# Editing a minibinder against a Planctomycetota ferredoxin

The target was a ferredoxin from Planctomycetota, possibly a single domain of the protein. All structures and outcomes described here were predicted by computer, and none was tested experimentally.

Target sequence: MGKKKRICDILEVSASMLDSKLEPTDETTYVIRVKNCSELFTANNVAATIGLVGGPLDGIKVTPDDRYFGTIEPGGCVRKEISILTERAPVGEHKLCYHLGFSASCARCEGEETEFLIERD

Starting design: SKLKKEKKKELLKLFVDEIIKFVNDDGDGEDSDEEIENFLRENLQQKFGDEGGVSEDIIDDLVDILMKYINGEIKDKEEIMEQMIEKLLQ

The 90-residue binder began with two helices against the target. F15, I19 and F22 of helix 1 gathered around target F41, with F15 also touching target L40. From helix 2, F39 reached target I7, I10, F41 and F102, while E42, N43 and Q46 hydrogen-bonded to the strand bearing target T42 and N44. The acidic loop between the helices lay along the target's basic N-terminal stretch, K3 to R6.

Each candidate was made from, and compared with, the best design so far, called the incumbent. Residues belong to the binder unless marked as the target's.

## 1. F22L/G29D

F22L/G29D was predicted to bind more weakly than the start. The smaller L22 still touched target I10 and F41 but no longer reached target K5. D29 gained a salt bridge to target R6 and gave up glycine's backbone hydrogen bond to target K4. D25 also lost its salt bridge to target K5, so the new charge pair may not have covered the losses.

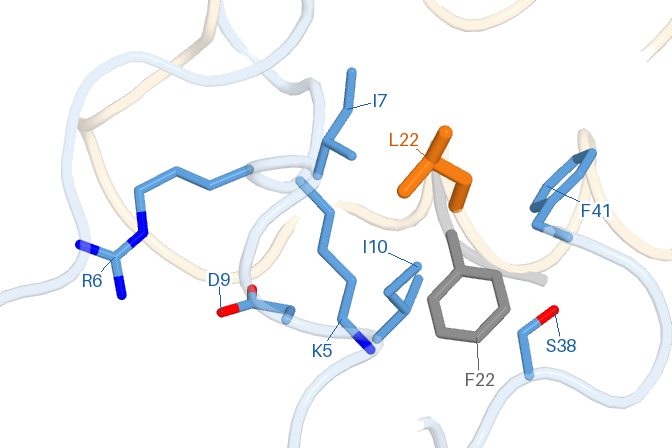
F22L, with the old side chain gray, the new one orange, and target residues including K5, I10 and F41 blue. The close-ups each come from a single predicted structure, whose polar contacts are dashed; the description keeps to bonds found in a majority of the models.

## 2. I19V/F39L/I70L

I19V/F39L/I70L ranked lower. V19 stayed against target F41, but L39 kept only target I7 from the phenylalanine's broad patch. In helix 3, L70 moved from target K4 to K5, which F22 and D25 released. Shrinking two interface side chains together may have left the hydrophobic surface underfilled.

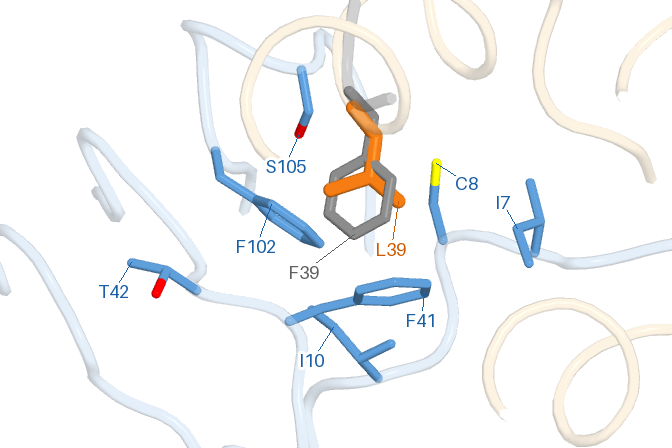
F39L with target I7, I10, F41 and F102.

## 3. F15N/I36V

Predicted binding was weaker with F15N/I36V. The polar N15 abandoned target L40 and F41, while V36 left target K4 and only grazed target I7. The binder shifted, bringing D25 near the like-charged target D9. Both edits removed nonpolar surface, a plausible cause.

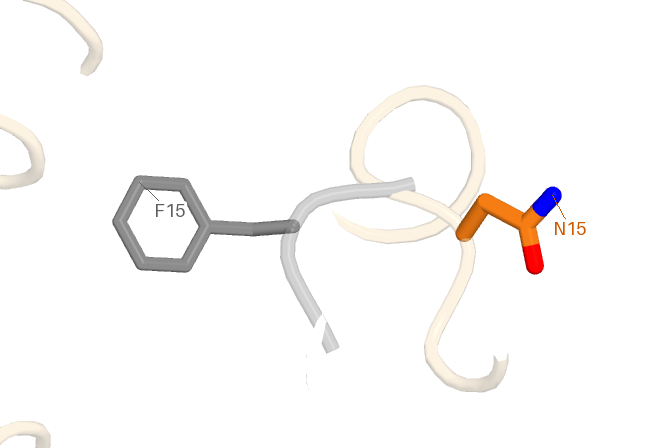
F15N, with the old binder overlaid on the new pose and no target residue near enough to show.

## 4. N24D/I36F/N43Q

N24D/I36F/N43Q was predicted to improve binding and became the incumbent. F36 kept target I7 and traded target K4 for R6. The longer Q43 preserved the contact with target F41 and the hydrogen bond to the target T42 backbone, while D24 made no lasting contact. E30 gained a backbone bond to target K4. The larger ring at 36 may have seated the loop better, though no edit was tested alone.

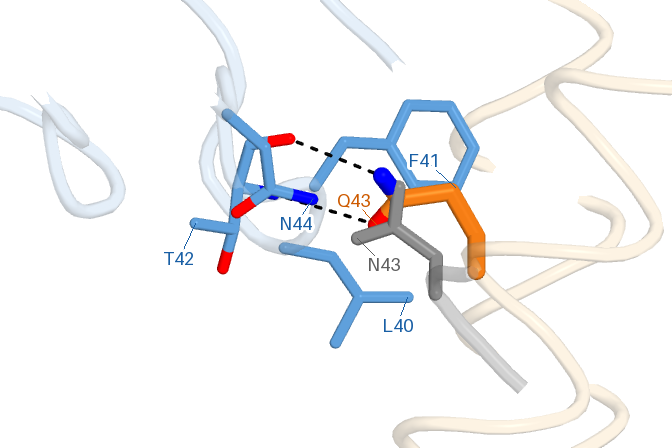
N43Q with target L40, F41, T42 and N44.

## 5. L11R/D31E/Q43R

L11R/D31E/Q43R ranked far lower, and the complex could not be modelled reliably. In the incumbent, L11 had brushed target L40, D31 had held target R6 by hydrogen bonds and a salt bridge, and Q43 had lain against target F41. Placing arginines beside hydrophobic residues, or lengthening the loop's aspartate, could each have been costly.

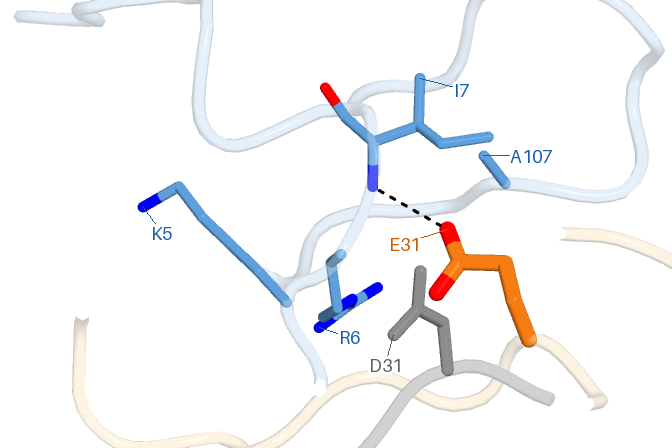
D31E with target K5, R6 and I7.

## 6. L14S/E42I

L14S/E42I was predicted to be tolerated, ranking about level, and was not kept. Position 14 barely reached target L40 with either side chain. I42 lost glutamate's hydrogen bonds to target N44, S103 and A104 but rested against A104, while F22 gained contacts with target K5 and R6. Those polar bonds therefore seemed replaceable.

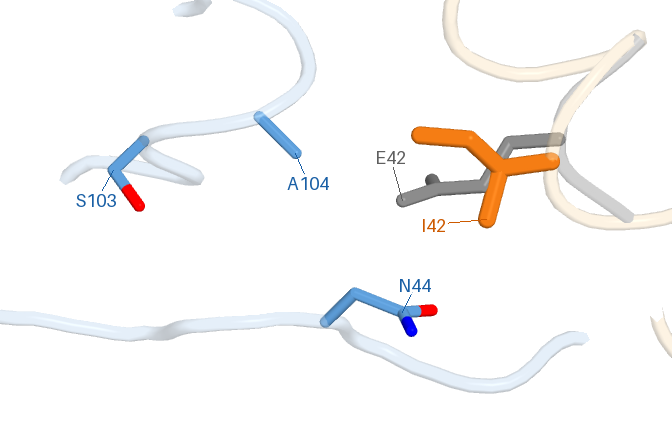
E42I with target N44, S103 and A104.

## 7. D31G/D33Q/F39W

D31G/D33Q/F39W was predicted to impair binding severely. G31 and Q33 lost both aspartates' salt bridges to target R6. The bulkier W39 reached target F102, A104 and the T42 backbone but left target I10, and the binder shifted, pulling F15 off target L40. The tryptophan's new contacts apparently could not offset a loosened loop and displaced helix.

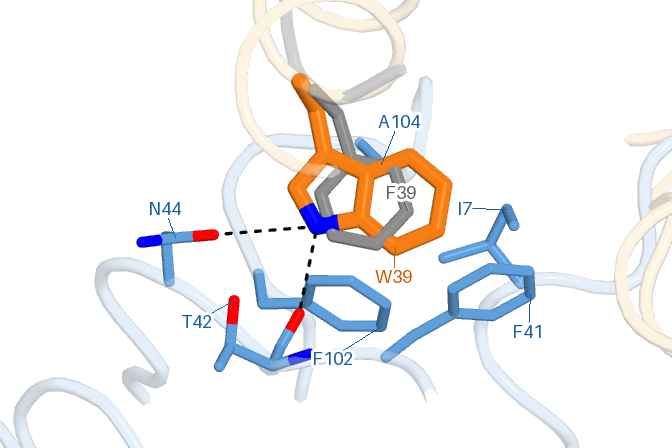
F39W, with the old binder overlaid on the new pose, beside target I7, F41, F102 and A104.

## 8. F22L/G29D/D31N

F22L/G29D/D31N was predicted to bind more tightly and became the incumbent. In a shifted pose, L22 kept target D9, I10 and F41 and made a backbone bond to target R6. D29, where glycine had been marginal, formed a salt bridge with target K5. N31 exchanged its predecessor's hold on target R6 for hydrogen bonds to the backbone of target K5 and I7, and D24 paired with the target K4 backbone.

F22L/G29D had ranked lower in candidate 1, so its value seemed to depend on N31, the edits from candidate 4, or both.

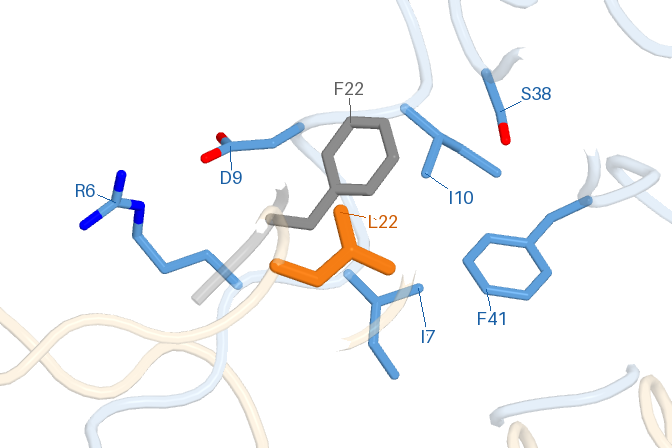
F22L with target R6, D9, I10 and F41.

## 9. D26F/F36A/E42M

D26F/F36A/E42M ranked much lower and gave no dependable pose. D26 had only skimmed target K4, and E42, bonded to target N44, had seemed replaceable earlier. That cast suspicion on F36A, which removed the ring covering target K5 and I7, although the loop's lost charge could also have mattered.

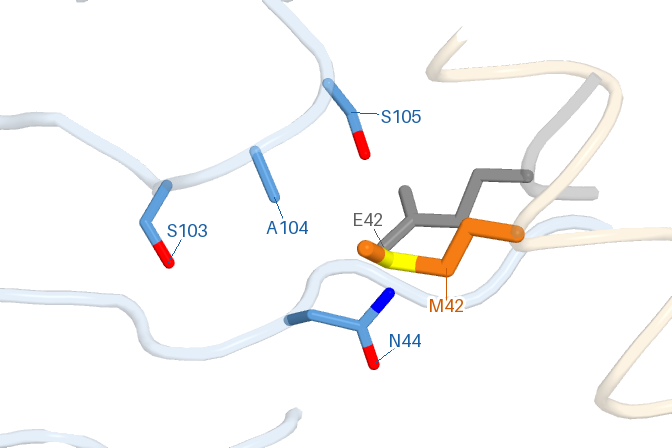
E42M with target N44, S103, A104 and S105.

## 10. K21Y/V23Y/D26Y

Predicted binding was far weaker with K21Y/V23Y/D26Y. Y21 and Y26 lost even their predecessors' faint contacts, and Y23 merely brushed target K5, whereas valine had met target K3 and K5. The backbone bonds from L22 and D24 disappeared, suggesting that the bulky rings disturbed the loop's fit.

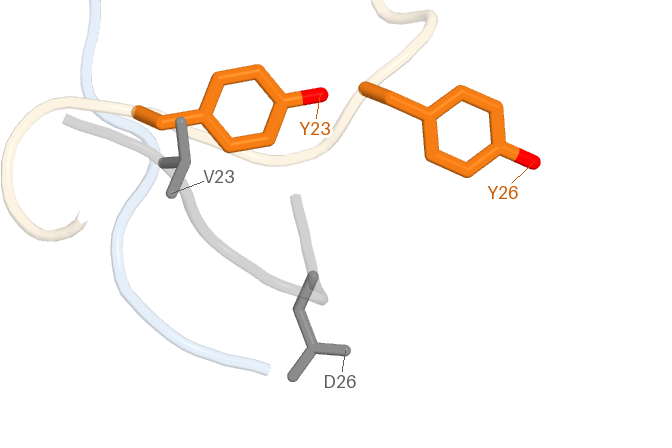
V23Y and D26Y, with the old binder overlaid on the new pose and no target residue within range.

## 11. D24W/D25Y/E35F

D24W/D25Y/E35F was predicted to be highly damaging. W24 and Y25 still touched target R6 and K3, respectively, but could not form the aspartates' salt bridges. F35 lay against target S105 and C106 much as glutamate had. D29 and E30 also lost their bonds to the target K5 backbone. Aromatic contact seemed a poor substitute for complementary charge here.

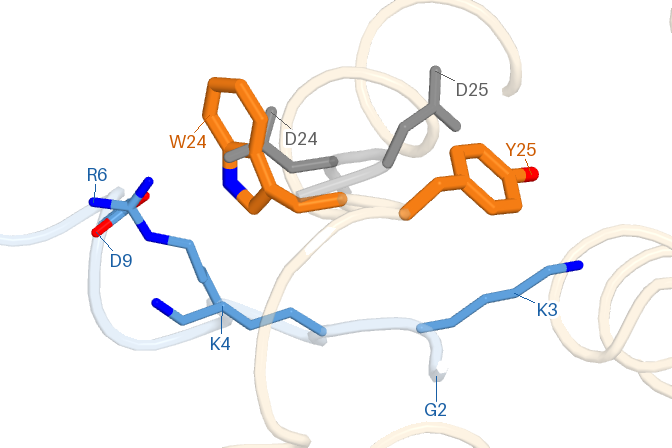
D24W and D25Y with target K3, K4 and R6.

## 12. L14H/F39L

L14H/F39L ranked higher and became the incumbent. H14 retained the contact with target L40 and added a hydrogen bond to target E39, which leucine could not offer. L39 kept target I7 and gained I10 while leaving target F41 and S105. L11 met target L40, and E18 regained bonds to target S38 and E39. F39L had been part of the lower-ranked candidate 2, so leucine may suit only this setting, or H14 may have supplied the gain.

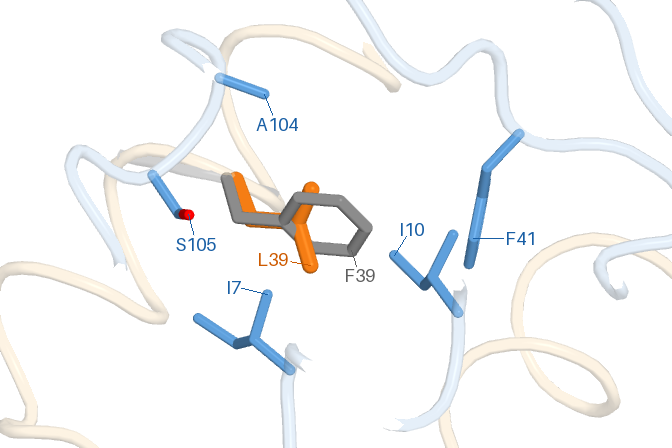
F39L with target I7, I10, F41 and S105.

## 13. I19F/S32T/F36M

I19F/S32T/F36M was predicted to bind far more weakly. Despite its size, F19 made less contact with target F41 than isoleucine had. The flexible M36 only grazed target K5 and I7, and T32 lost serine's slight contact with target K5. Poorer fit at both hydrophobic sites offered a likely explanation.

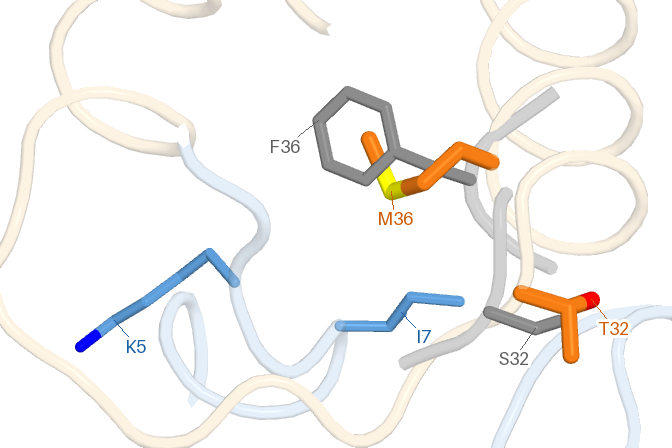
F36M and S32T with target K5 and I7.

## 14. L22K/F36N/Q43H

L22K/F36N/Q43H ranked far below the incumbent, with no trustworthy placement. L22 had lain against target I10 and F41, F36 against target K5 and I7, and Q43 against target F41 and the T42 backbone. Charged or polar replacements at 22 and 36 probably suited that hydrophobic surface badly.

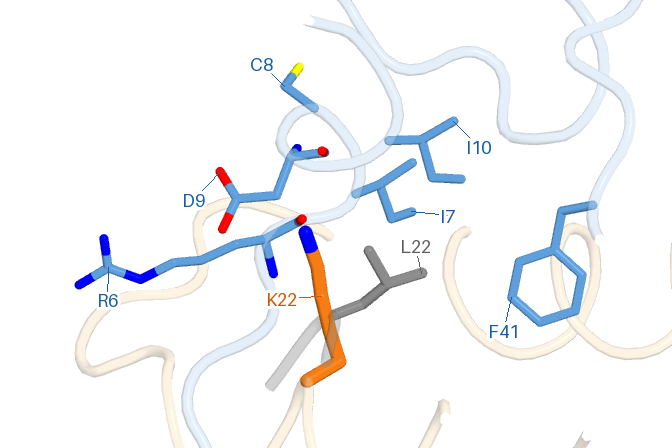
L22K, overlaid on the earlier design's pose, with target D9, I10 and F41.

## 15. D28S/E30M/F36R

D28S/E30M/F36R was predicted to impair binding greatly, leaving the pose uncertain. D28 had hovered near target K4 to R6, and E30 had touched target R6 and the K5 backbone. Removing both acids while replacing F36 with arginine beside target K5 plausibly weakened attraction to this basic stretch.

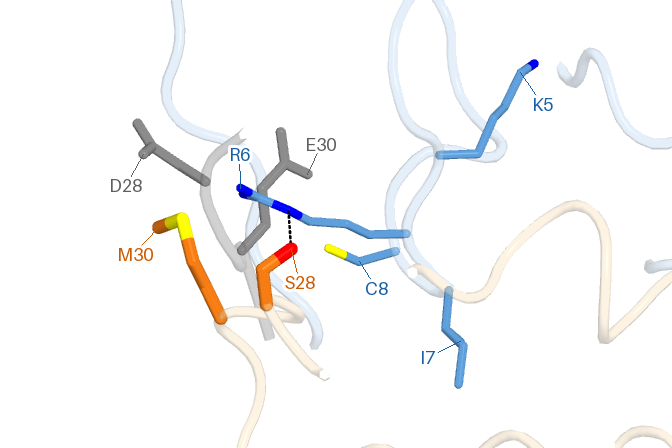
E30M and D28S with target K5, R6 and I7.

## 16. S32A/N38D/Q46G

Predicted binding fell steeply with S32A/N38D/Q46G. A32 still brushed target K5, D38 still met target S105, and G46 lost only slight contacts with target T42 and N44. These local changes did not explain the drop. Glycine may have destabilized helix 2, and across the interface L11 and E18 lost target contacts.

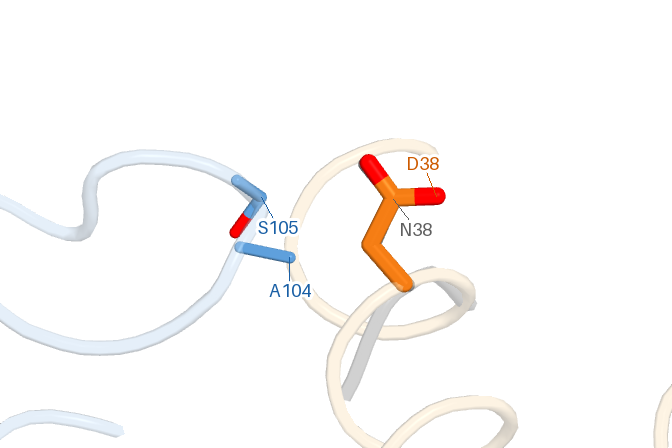
N38D with target A104 and S105.

## 17. K21F/E35M

K21F/E35M ranked much lower. F21 lost lysine's salt bridge to target E39 and found no new partner. M35 settled more closely than glutamate against target S105 to A107, but L11 and F15 came away from target L40. Helix 1's attachment seemed to matter more than the gain at the edge.

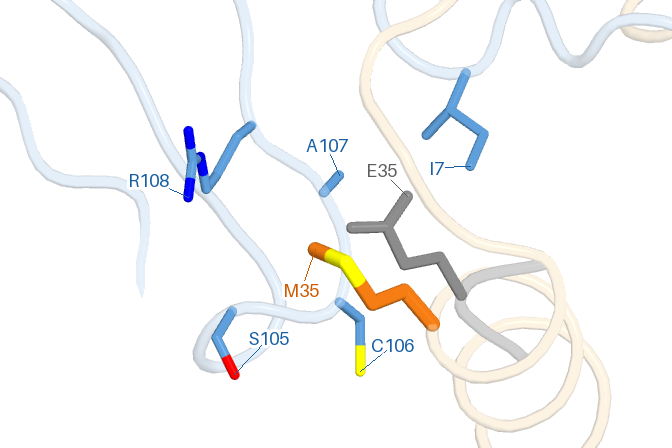
E35M with target I7, S105, C106 and A107.

## 18. F15A/D25W/F36Y

F15A/D25W/F36Y was predicted to be very damaging, and no reliable complex emerged. The edits removed the ring against target L40 and F41, eliminated the charge paired with target K3, and added a hydroxyl near target K5 and I7. Any of these could have contributed.

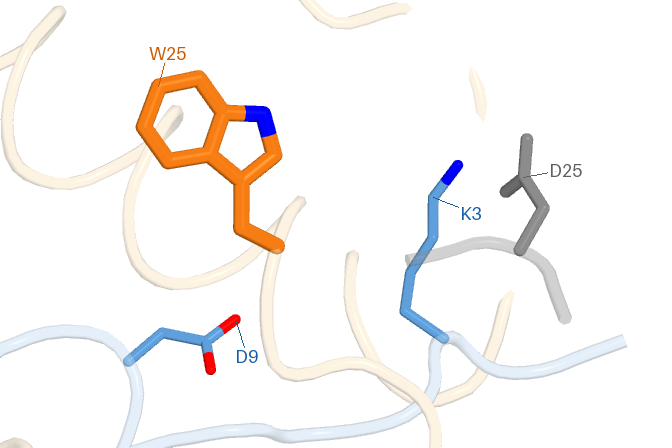
D25W, overlaid on the earlier design's pose, with target K3 and D9.

## 19. D29N/F36Y/N71Y

D29N/F36Y/N71Y ranked far lower, again without a credible pose. N29 lacked the charge that had paired D29 with target K5, while N71 had scarcely reached target M1 and G2. Tyrosine's hydroxyl may fit poorly where F36 met target K5 and I7, but F36Y was never tested alone.

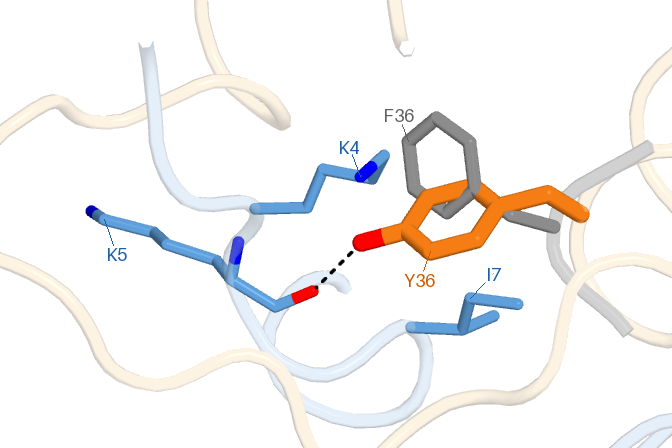
F36Y with target K4, K5 and I7.

## The resulting design

Candidate 12 was the best overall. It ranked far above the start, had a confidently predicted interface, and carried L14H/F22L/N24D/G29D/D31N/I36F/F39L/N43Q.

Final sequence: SKLKKEKKKELLKHFVDEIIKLVDDDGDDENSDEEFENLLREQLQQKFGDEGGVSEDIIDDLVDILMKYINGEIKDKEEIMEQMIEKLLQ

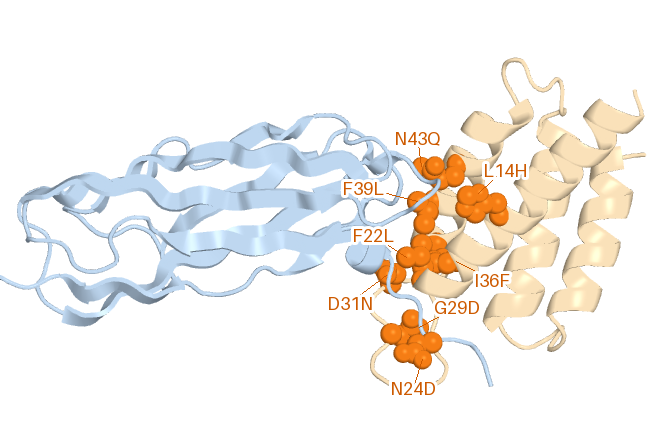
The whole final complex, with the target pale blue, the binder pale orange, and side chains that differ from the start as orange spheres.

## What this target wants

The predictions favored well-fitted hydrophobic side chains over target I7, I10, L40 and F41: phenylalanine at 15 and 36, isoleucine at 19, and, in the final setting, leucine at 22 and 39. Every candidate that replaced F36 ranked far lower, though each carried other edits too.

They also favored an acidic loop along target K3 to R6, with D25 and D29 forming salt bridges and L22, D24, E30 and N31 bonding to the target backbone. At the rim, H14 and K21 complemented target E39, while Q43 bonded to the target T42 backbone. Positions 14 and 42 tolerated some variation.

The predictions argued against swapping loop acids for aromatics, putting small or charged residues on the hydrophobic patch, and possibly placing glycine in helix 2. Because the edits came in groups, these preferences are inferences, and the same edit could fare differently as its neighbors changed.